# An antibody Fv against a Lactobacillus S-layer protein

The target is the S-layer protein C-terminal domain-containing protein from Lactobacillus.

Target sequence: MVYPETVRLTDGVLAYKLTDNQYVLAANIDGTLRKLKHNAYVYQTGSKRANHRLLRKGRYIRTYGAPYQFKNGKLYYRIGGPKKQYVKVRNFK

Starting Fv, numbered sequentially along each chain: VH: QVQLQESGGGLVQPRGSLKLSCAASGFTFSDYHMNWVRQAPGKGLEWVARIESEEDDYATYYADSVRDRFTISRDDSQSMLYLQMNNLKTEDTGIYYCVRITLEGGMDYWGQGTTLTVSS VL: DIQLTQSPSSLAVSAGEKVTMNCKSSQNLSDDPLFEDEDAWYRQKPGQSPKLLIYWASDRYSGVPDRFTGSGSGTDFTLTISSVQAEDLAVYYCKQSSPKDTFGGGTKLEIK

Structure prediction before any mutation:
């Protein structure tokens, strides 16, 4: 069960309380709107494209959680709801 | 200014091979995706192949008509684009353009083209 | 793979007239709101390399005159030339970038 309100953990990070001893980071639930500074491809897993289409520069894209590093050494943000889709972090810089 | 200059075209027999080159200048070559687009005599444009920038891991894509016969490659240190063409067919005859894709997403600079003729 | 059908294949008009040409995609690419249509239009004058006119369906490339307007979405895209000039004698190609780059067959515009 996710509580409707966030709590601040000892490191200052916001989280939802599941139980007395279990938390989930708010960034993993609510996401963060980030503006693309470059056109961006969407990846399915690792370096494999989810499709061949571009997300256009200037769009706001909601990302979830911290950057994830695939085996190619590059950093990605997760986007999308139930489908795991990733966009390279460099496209937001 | 941006310049793209193709070379290496010529007359080749069917099943022969030829390598096209494109010298690029006036921009940071490694930042851009590059294409080959061809045009048969009296016909329309046909996309042939793309090689993506260093940032996109140099991914390559091919039209079905050339897949397994053509290989696109690049040398960013020399700002060169290449197209190795093997097992050539008469339908490969045409003008081959070296093409840059703008960072905003479009084929904004085209070379003057180099002509390939495949005939017996 | 996407097929792009352009119409008409050719037309002739007088200078100053309005011209509309169409590009129809075999697949609807507006099925996902995260993605925009990547339709583009190119002009190839006789003896010259193609030049970019329109990308992202409706955005004019730098230096392209206001008389060129791109529109449409999904499967149907249009290039309009509001007042044709003599230098507009060319073949016009539409292009889609997804899933692979594909050009239409072209529309030849002649000036009477």
């Amino acid at each position: 069960m996710v509580y409707p309100e966030t709590v601040r953990l000892t490191d200052g990070v916001l989280a939802y309380k599941l139980t007395d001893n279990q938390y989930v980071l708010a960034a993993n639930i609510d996401g963060t709107l980030r503006k693309l500074k470059h056109n961006a491809y969407v990846y399915q897993t690792g370096s494999k494209r989810a499709n061949h289409r571009l997300l256009r520069k200037g769009r706001y894209i909601r990302t979830y959680g911290a950057p994830y590093q695939f085996k190619n050494g590059k950093l990605y943000y997760r986007i999308g709801g139930p489908k795991k889709q990733y966009v390279k972090v460099r496209n937001f810089k | 200014q941006v310049q793209l200059q193709e070379s290496g075209g010529g007359l080749v027999q069917p099943r022969g091979s030829l390598k096209l080159s494109c010298a690029a200048s006036g921009f940071t070559f490694s930042d851009y995706h590059m294409n080959w687009v061809r045009q048969a005599p009296g016909k329309g444009l046909e996309w042939v192949a793309r090689i993506e920038s260093e940032e996109d891991d140099y991914a390559t894509y091919y039209a079905d008509s050339v897949r397994d016969r053509f290989t696109i490659s690049r040398d960013d240190s020399q700002s060169m684009l290449y197209l190795q063409m093997n097992n050539l067919k008469t339908e490969d005859t045409g003008i081959y353009y070296c093409v840059r894709i703008t960072l905003e997403g479009g084929m904004d600079y085209w070379g003057q083209g180099t002509t390939l003729t495949v005939s017996s | 793979d996407i097929q792009l059908t352009q119409s008409p294949s050719s037309l002739a008009v007088s200078a100053g007239e309005k011209v509309t040409m169409n590009c129809k995609s075999s697949q609807n690419l507006s099925d996902d709101p995260l993605f925009e249509d990547e339709d583009a239009w190119y002009r190839q004058k006789p003896g010259q390399s193609p030049k970019l006119l329109i990308y992202w369906a409706s955005d004019r490339y730098s230096g392209v005159p206001d008389r060129f307007t791109g529109s449409g979405s999904g499967t149907d895209f249009t290039l309009t030339i509001s007042s044709v000039q003599a230098e507009d004698l060319a073949v016009y190609y539409c292009k889609q970038s997804s899933p692979k780059d594909t050009f239409g067959g072209g529309t030849k515009l002649e000036i009477k």

All structures and binding effects here are computed rather than measured, and may be mistaken.

## Heavy CDR-H2 and the light-chain loops

The first design, heavy Asp57Ser + light Leu29Asn + light Phe35Met, is predicted to destabilize the complex greatly. At the start, heavy Asp57 forms salt bridges with target Lys74 and Lys88, the light Leu29 backbone hydrogen-bonds to target Arg53, and light Phe35 rests against target Val42, Arg53, Leu54 and Leu55. The variant cannot be placed reliably, so its contacts are unknown. Losing either the charge or the ring could be costly.

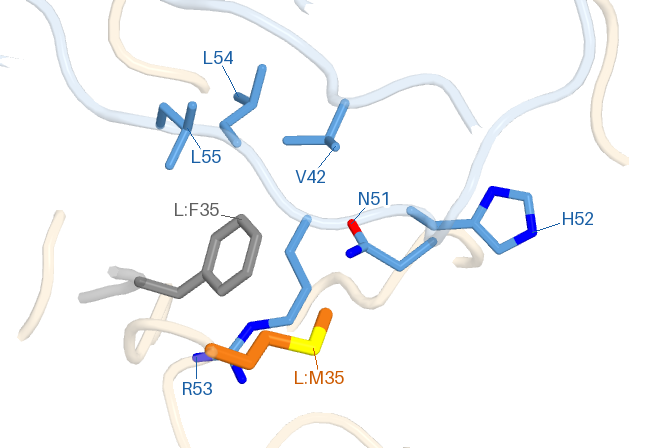
Light Phe35Met overlaid on the earlier pose near target Val42, Arg53, Leu54 and Leu55, with the old side chain gray, the new one orange and target residues blue. In every panel, a dashed line is a polar contact in that particular model; the text follows the consensus of the predictions, so the two can differ.

Heavy Glu55Ser + heavy Asp56Glu + light Leu29Ile is predicted to be strongly deleterious. Originally, heavy Glu55 pairs with target Arg90, while heavy Asp56 pairs with target Lys88 and touches target Tyr41. Serine cannot form a salt bridge, but with no dependable model of this complex, no single mutation can be blamed.

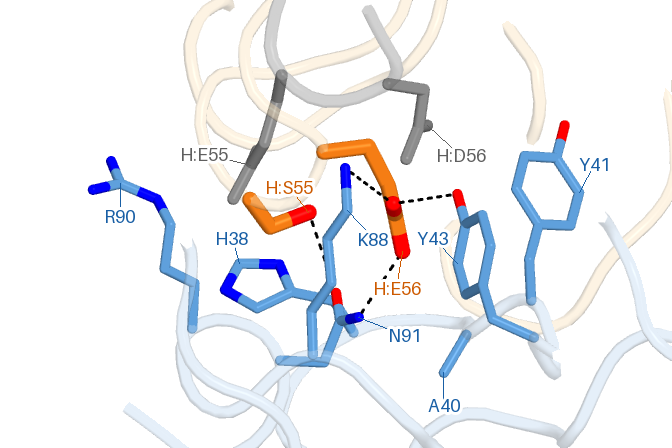
Heavy Asp56Glu and Glu55Ser with target Tyr41, Tyr43, Lys88 and Arg90.

For heavy Gly105Asn + light Glu38Pro + light Pro99Val, the prediction is a large destabilization. Beforehand, heavy Gly105 grazes target Asn39, light Glu38 hydrogen-bonds to the backbone of target Leu54, and light Pro99 leans on target His52. The new arrangement is uncertain. Proline lacks the glutamate's hydrogen-bonding group and may also distort CDR-L1.

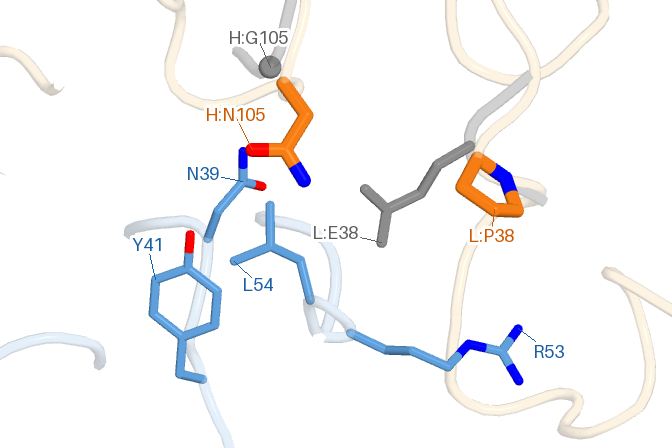
Heavy Gly105Asn and light Glu38Pro overlaid on the earlier pose, with target Asn39, Tyr41, Arg53 and Leu54.

Heavy Glu52Asp + heavy Glu55Gln is predicted to destabilize the complex severely. Heavy Glu52 normally hydrogen-bonds to target Tyr41 and pairs with target Arg49. No trustworthy pose emerges, but the shorter aspartate may fall short of these partners, and glutamine removes the charge facing target Arg90.

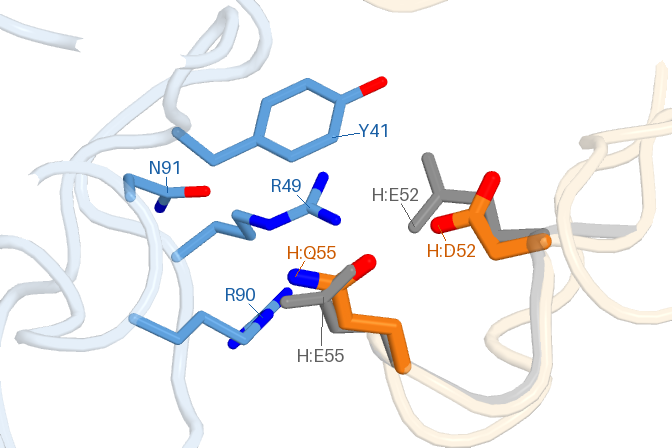
Heavy Glu55Gln and Glu52Asp overlaid on the earlier pose, with target Tyr41, Arg49 and Arg90.

Light Leu34Ser + light Phe35Leu + light Ser97Asp is predicted to be highly deleterious. In the parent, the light Leu34 backbone bonds to target Arg59, and light Ser97 brushes target His52. The variant's placement is unresolved. As in the first design, light position 35 loses its ring, which suggests, without proving, that aromatic packing matters there.

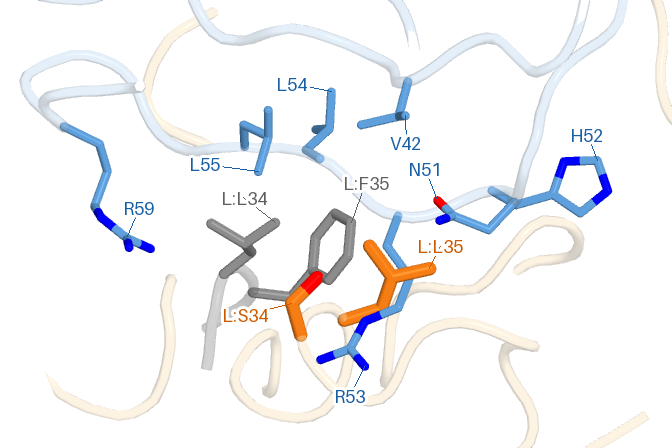
Light Phe35Leu and Leu34Ser overlaid on the earlier pose, with target Val42, Leu54, Leu55 and Arg59.

Heavy Gly105Ile + light Glu36Asp + light Ser98Thr is predicted to stabilize the complex, and replaces the starting Fv as the best design so far. Light Asp36 keeps the salt bridge to target Arg59 and still touches target Arg56, though it no longer pairs with it. Light Thr98 leaves target Arg53 and just reaches target His52. Heavy Ile105 makes no lasting contact, but nearby heavy Leu103 now nestles against target Asn39, Tyr41 and Leu54, while heavy Glu104 loses its backbone bond to that asparagine. A better seated CDR-H3 may explain the gain, although no mutation is tested alone.

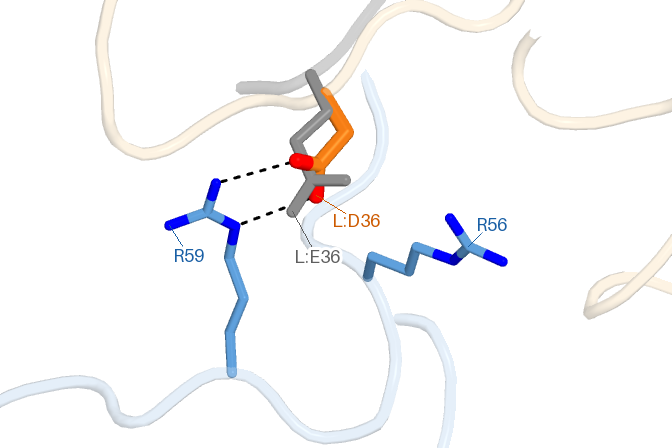
Light Glu36Asp with target Arg56 and Arg59.

## Around target Lys74, Lys88 and Arg90

On this new background, heavy Asp56Gly + light Pro33Asn + light Glu38Asp is predicted to be strongly deleterious. Glycine removes the side chain that meets target Tyr41 and Lys88. Light Pro33, whose backbone bonds to target Arg59, gives way to a more flexible residue, and light Asp38 may be too short to reach target Leu54. Without a reliable pose, any of these could be responsible.

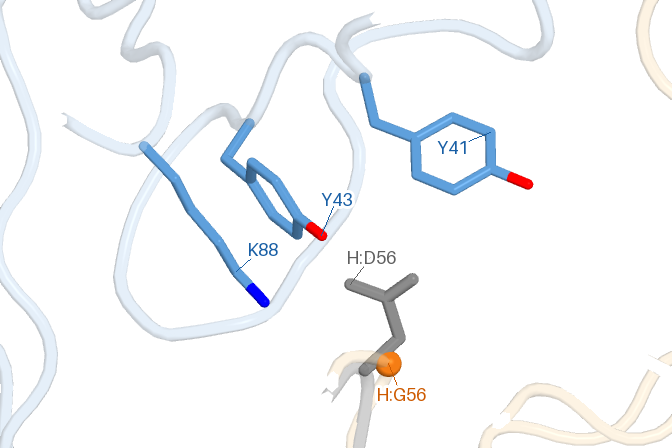
Heavy Asp56Gly overlaid on the earlier pose, with target Tyr41, Tyr43 and Lys88.

A large destabilization is predicted for heavy Glu54Lys + heavy Glu55Asp + heavy Glu104Gly. In the best design so far, heavy Glu54 skims target Lys74, heavy Glu55 pairs with target Lys88 and Arg90, and heavy Glu104 lies against target Asn39. The new contacts cannot be assigned. Lysine may be repelled by this basic patch, and glycine may loosen CDR-H3.

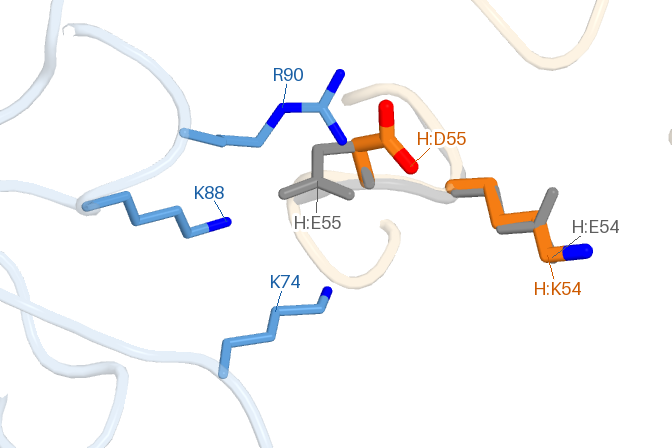
Heavy Glu55Asp and Glu54Lys overlaid on the earlier pose, with target Lys74, Lys88 and Arg90.

Heavy Glu55Gly + light Leu34Ile is predicted to destabilize the complex sharply, and yields no convincing pose. Glycine forfeits the salt bridges to target Lys88 and Arg90, while the beta-branched isoleucine might disturb the backbone bond to target Arg59. Serine, glutamine and glycine at heavy position 55 all accompany large losses, which points to a need for charge.

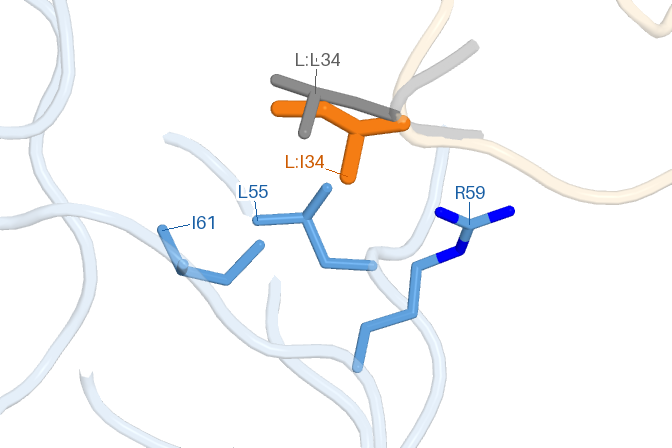
Light Leu34Ile overlaid on the earlier pose, with target Leu55, Arg59 and Ile61.

Heavy Glu55Asp + light Pro99Lys is predicted to be neutral and is not carried forward. Aspartate preserves the backbone bonds to target Lys74 and Lys88 and the salt bridge to target Arg90, but loses the one to Lys88. Light Lys99 has less contact with target His52 than proline does, and heavy Glu52 loses its hydrogen bond to target Tyr41. Either acid thus seems acceptable at heavy position 55, so the earlier loss involving Glu55Asp probably owes more to heavy Glu54Lys or Glu104Gly.

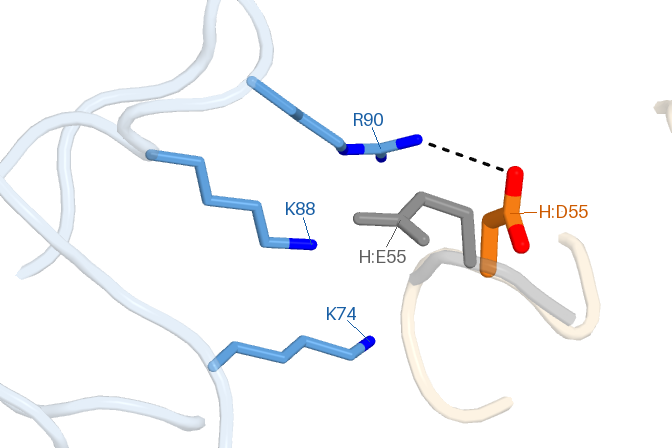
Heavy Glu55Asp with target Lys74, Lys88 and Arg90.

Heavy Asp56Glu + light Ala57Val + light Pro99Glu is predicted to be beneficial and becomes the best design so far. Longer by a methylene, heavy Glu56 retains its contacts with target Tyr41 and Lys88, and adds a hydrogen bond to target Tyr43 and a salt bridge to target Arg49. Light position 57 still has no steady contact, light position 99 stays against target His52, and heavy Glu52 gives up its hydrogen bond to target Tyr41. The extra reach is a plausible source of the gain, though it is not isolated: Asp56Glu also appears in the deleterious design containing heavy Glu55Ser.

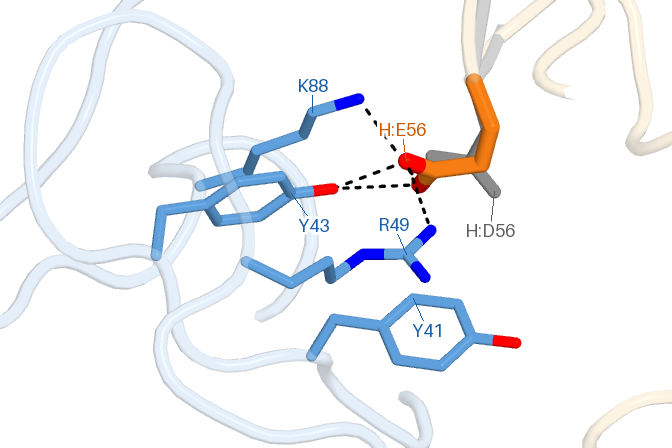
Heavy Asp56Glu with target Tyr41, Tyr43, Arg49 and Lys88.

## CDR-L1 and CDR-H3 around target Leu54

Heavy Leu103Phe + light Leu29Ser + light Asp36Asn is predicted to destabilize the complex greatly. Heavy Phe103 and light Ser29 keep their predecessors' contacts. Light Asn36 touches target Arg56 and gains a backbone bond to target Arg53, but offers target Arg59 only a hydrogen bond in place of a salt bridge. The Fv also shifts, and light Asp31 loses its pairing with target Arg53. Weaker charge complementarity may be the cause, as may the bulk of the new ring.

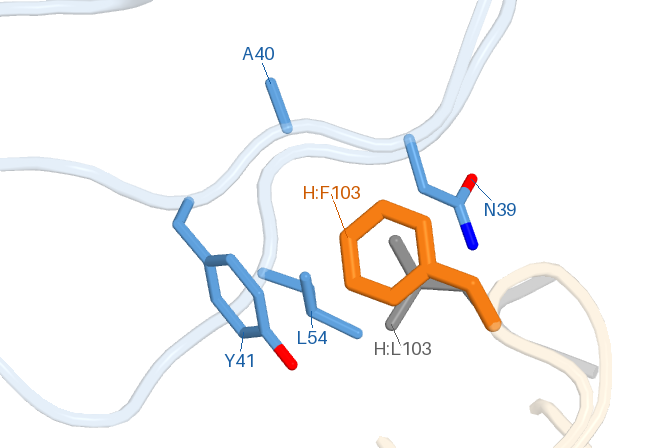
Heavy Leu103Phe with target Asn39, Ala40, Tyr41 and Leu54.

With light Phe35Tyr + light Asp39Ile, the complex is predicted to be stabilized, making this the best design so far. Tyrosine preserves the ring's packing against target Val42, Arg53, Leu54 and Leu55 and adds a hydrogen bond to target Asn51. Heavy His33 also comes to rest on target Tyr41. The added hydroxyl offers the most direct explanation. Light position 39 has no persistent target contact before or after, but could help by shaping the loop.

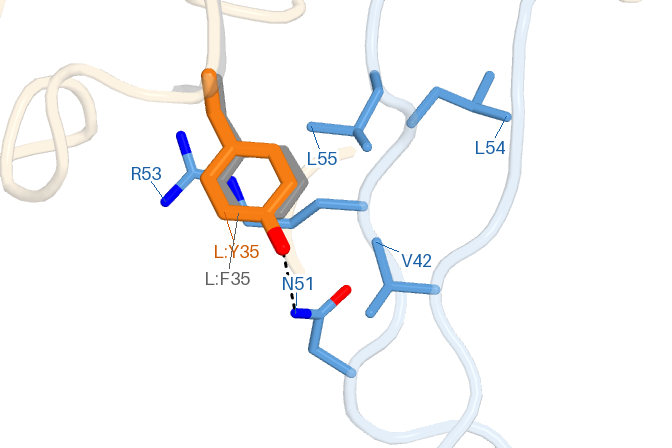
Light Phe35Tyr with target Val42, Asn51, Arg53, Leu54 and Leu55.

Heavy Glu56Val + light Tyr35Trp is predicted to be severely deleterious. Valine touches target Tyr41, Tyr43 and Arg49 but makes none of glutamate's polar bonds. Tryptophan loses the hydrogen bond to target Asn51 and the contact with target Val42. The heavy Glu55 backbone also lets go of target Lys74 and Lys88. Packing alone apparently cannot replace these polar interactions.

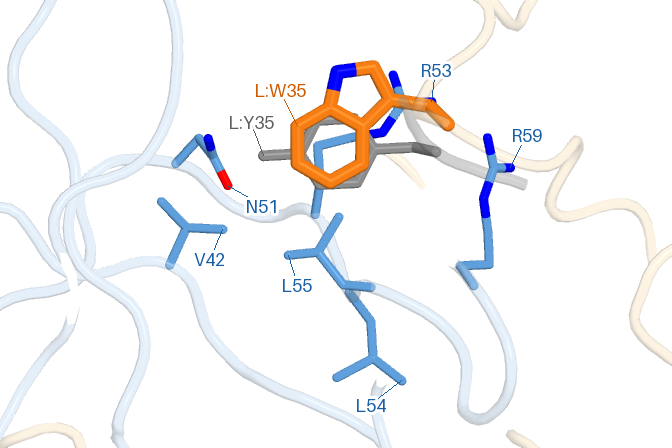
Light Tyr35Trp with target Val42, Asn51, Arg53, Leu54 and Leu55.

Heavy Glu104Pro + light Leu34Trp is predicted to destabilize the complex and is not kept. Tryptophan retains the backbone bond to target Arg59 and trades packing against target Leu55 for Ile79 and Gly80, while light Asp36 gains a salt bridge to target Arg56. Proline still touches target Asn39 but loses the salt bridge that heavy Glu104 now makes with target Lys57. Heavy Leu103 also separates from target Asn39, and heavy Glu56 no longer pairs with target Arg49. These losses seem to outweigh the gains.

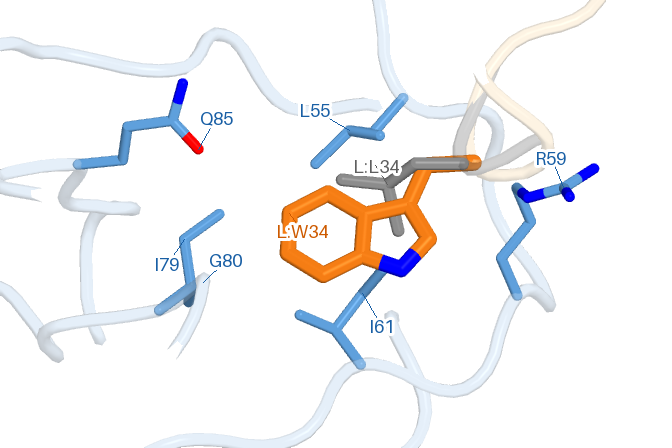
Light Leu34Trp with target Leu55, Arg59, Ile79 and Gly80.

## The whole interface

The best design overall carries heavy Asp56Glu + Gly105Ile and light Phe35Tyr + Glu36Asp + Asp39Ile + Ala57Val + Ser98Thr + Pro99Glu. It is predicted to form a much more stable complex than the starting Fv, with moderate confidence in the modelled interface.

Its sequence: VH: QVQLQESGGGLVQPRGSLKLSCAASGFTFSDYHMNWVRQAPGKGLEWVARIESEEEDYATYYADSVRDRFTISRDDSQSMLYLQMNNLKTEDTGIYYCVRITLEIGMDYWGQGTTLTVSS VL: DIQLTQSPSSLAVSAGEKVTMNCKSSQNLSDDPLYDDEIAWYRQKPGQSPKLLIYWVSDRYSGVPDRFTGSGSGTDFTLTISSVQAEDLAVYYCKQSTEKDTFGGGTKLEIK

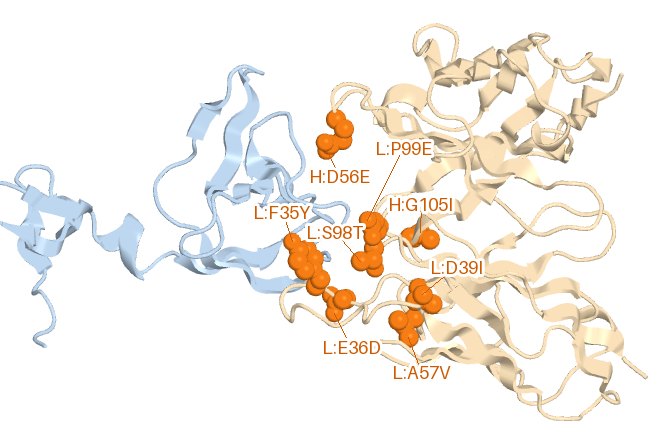
The whole complex, with the target pale blue, the binder pale orange and side chains that differ from the start as orange spheres.

The predictions favor an acidic binder for this basic surface. In CDR-H2, that means heavy Glu52 facing target Arg49, either acid at heavy position 55 for target Arg90, heavy Glu56 reaching target Tyr43, Arg49 and Lys88, and heavy Asp57 beside target Lys74. Elsewhere, heavy Glu104 pairs with target Lys57, and light Asp31, Asp36 and Asp59 pair with target Arg53, Arg59 and Arg56, respectively.

Among these charges, the models favor close packing supported by hydrogen bonds: heavy Leu103 against target Asn39, Tyr41 and Leu54, and a tyrosine at light position 35 that covers target Val42, Leu54 and Leu55 while bonding to target Asn51.

They disfavor neutralizing the paired acids, placing lysine at heavy position 54, putting a nonaromatic residue or tryptophan at light position 35, and introducing glycine or proline at loop contacts. Because every design combines mutations, each of these preferences remains an inference.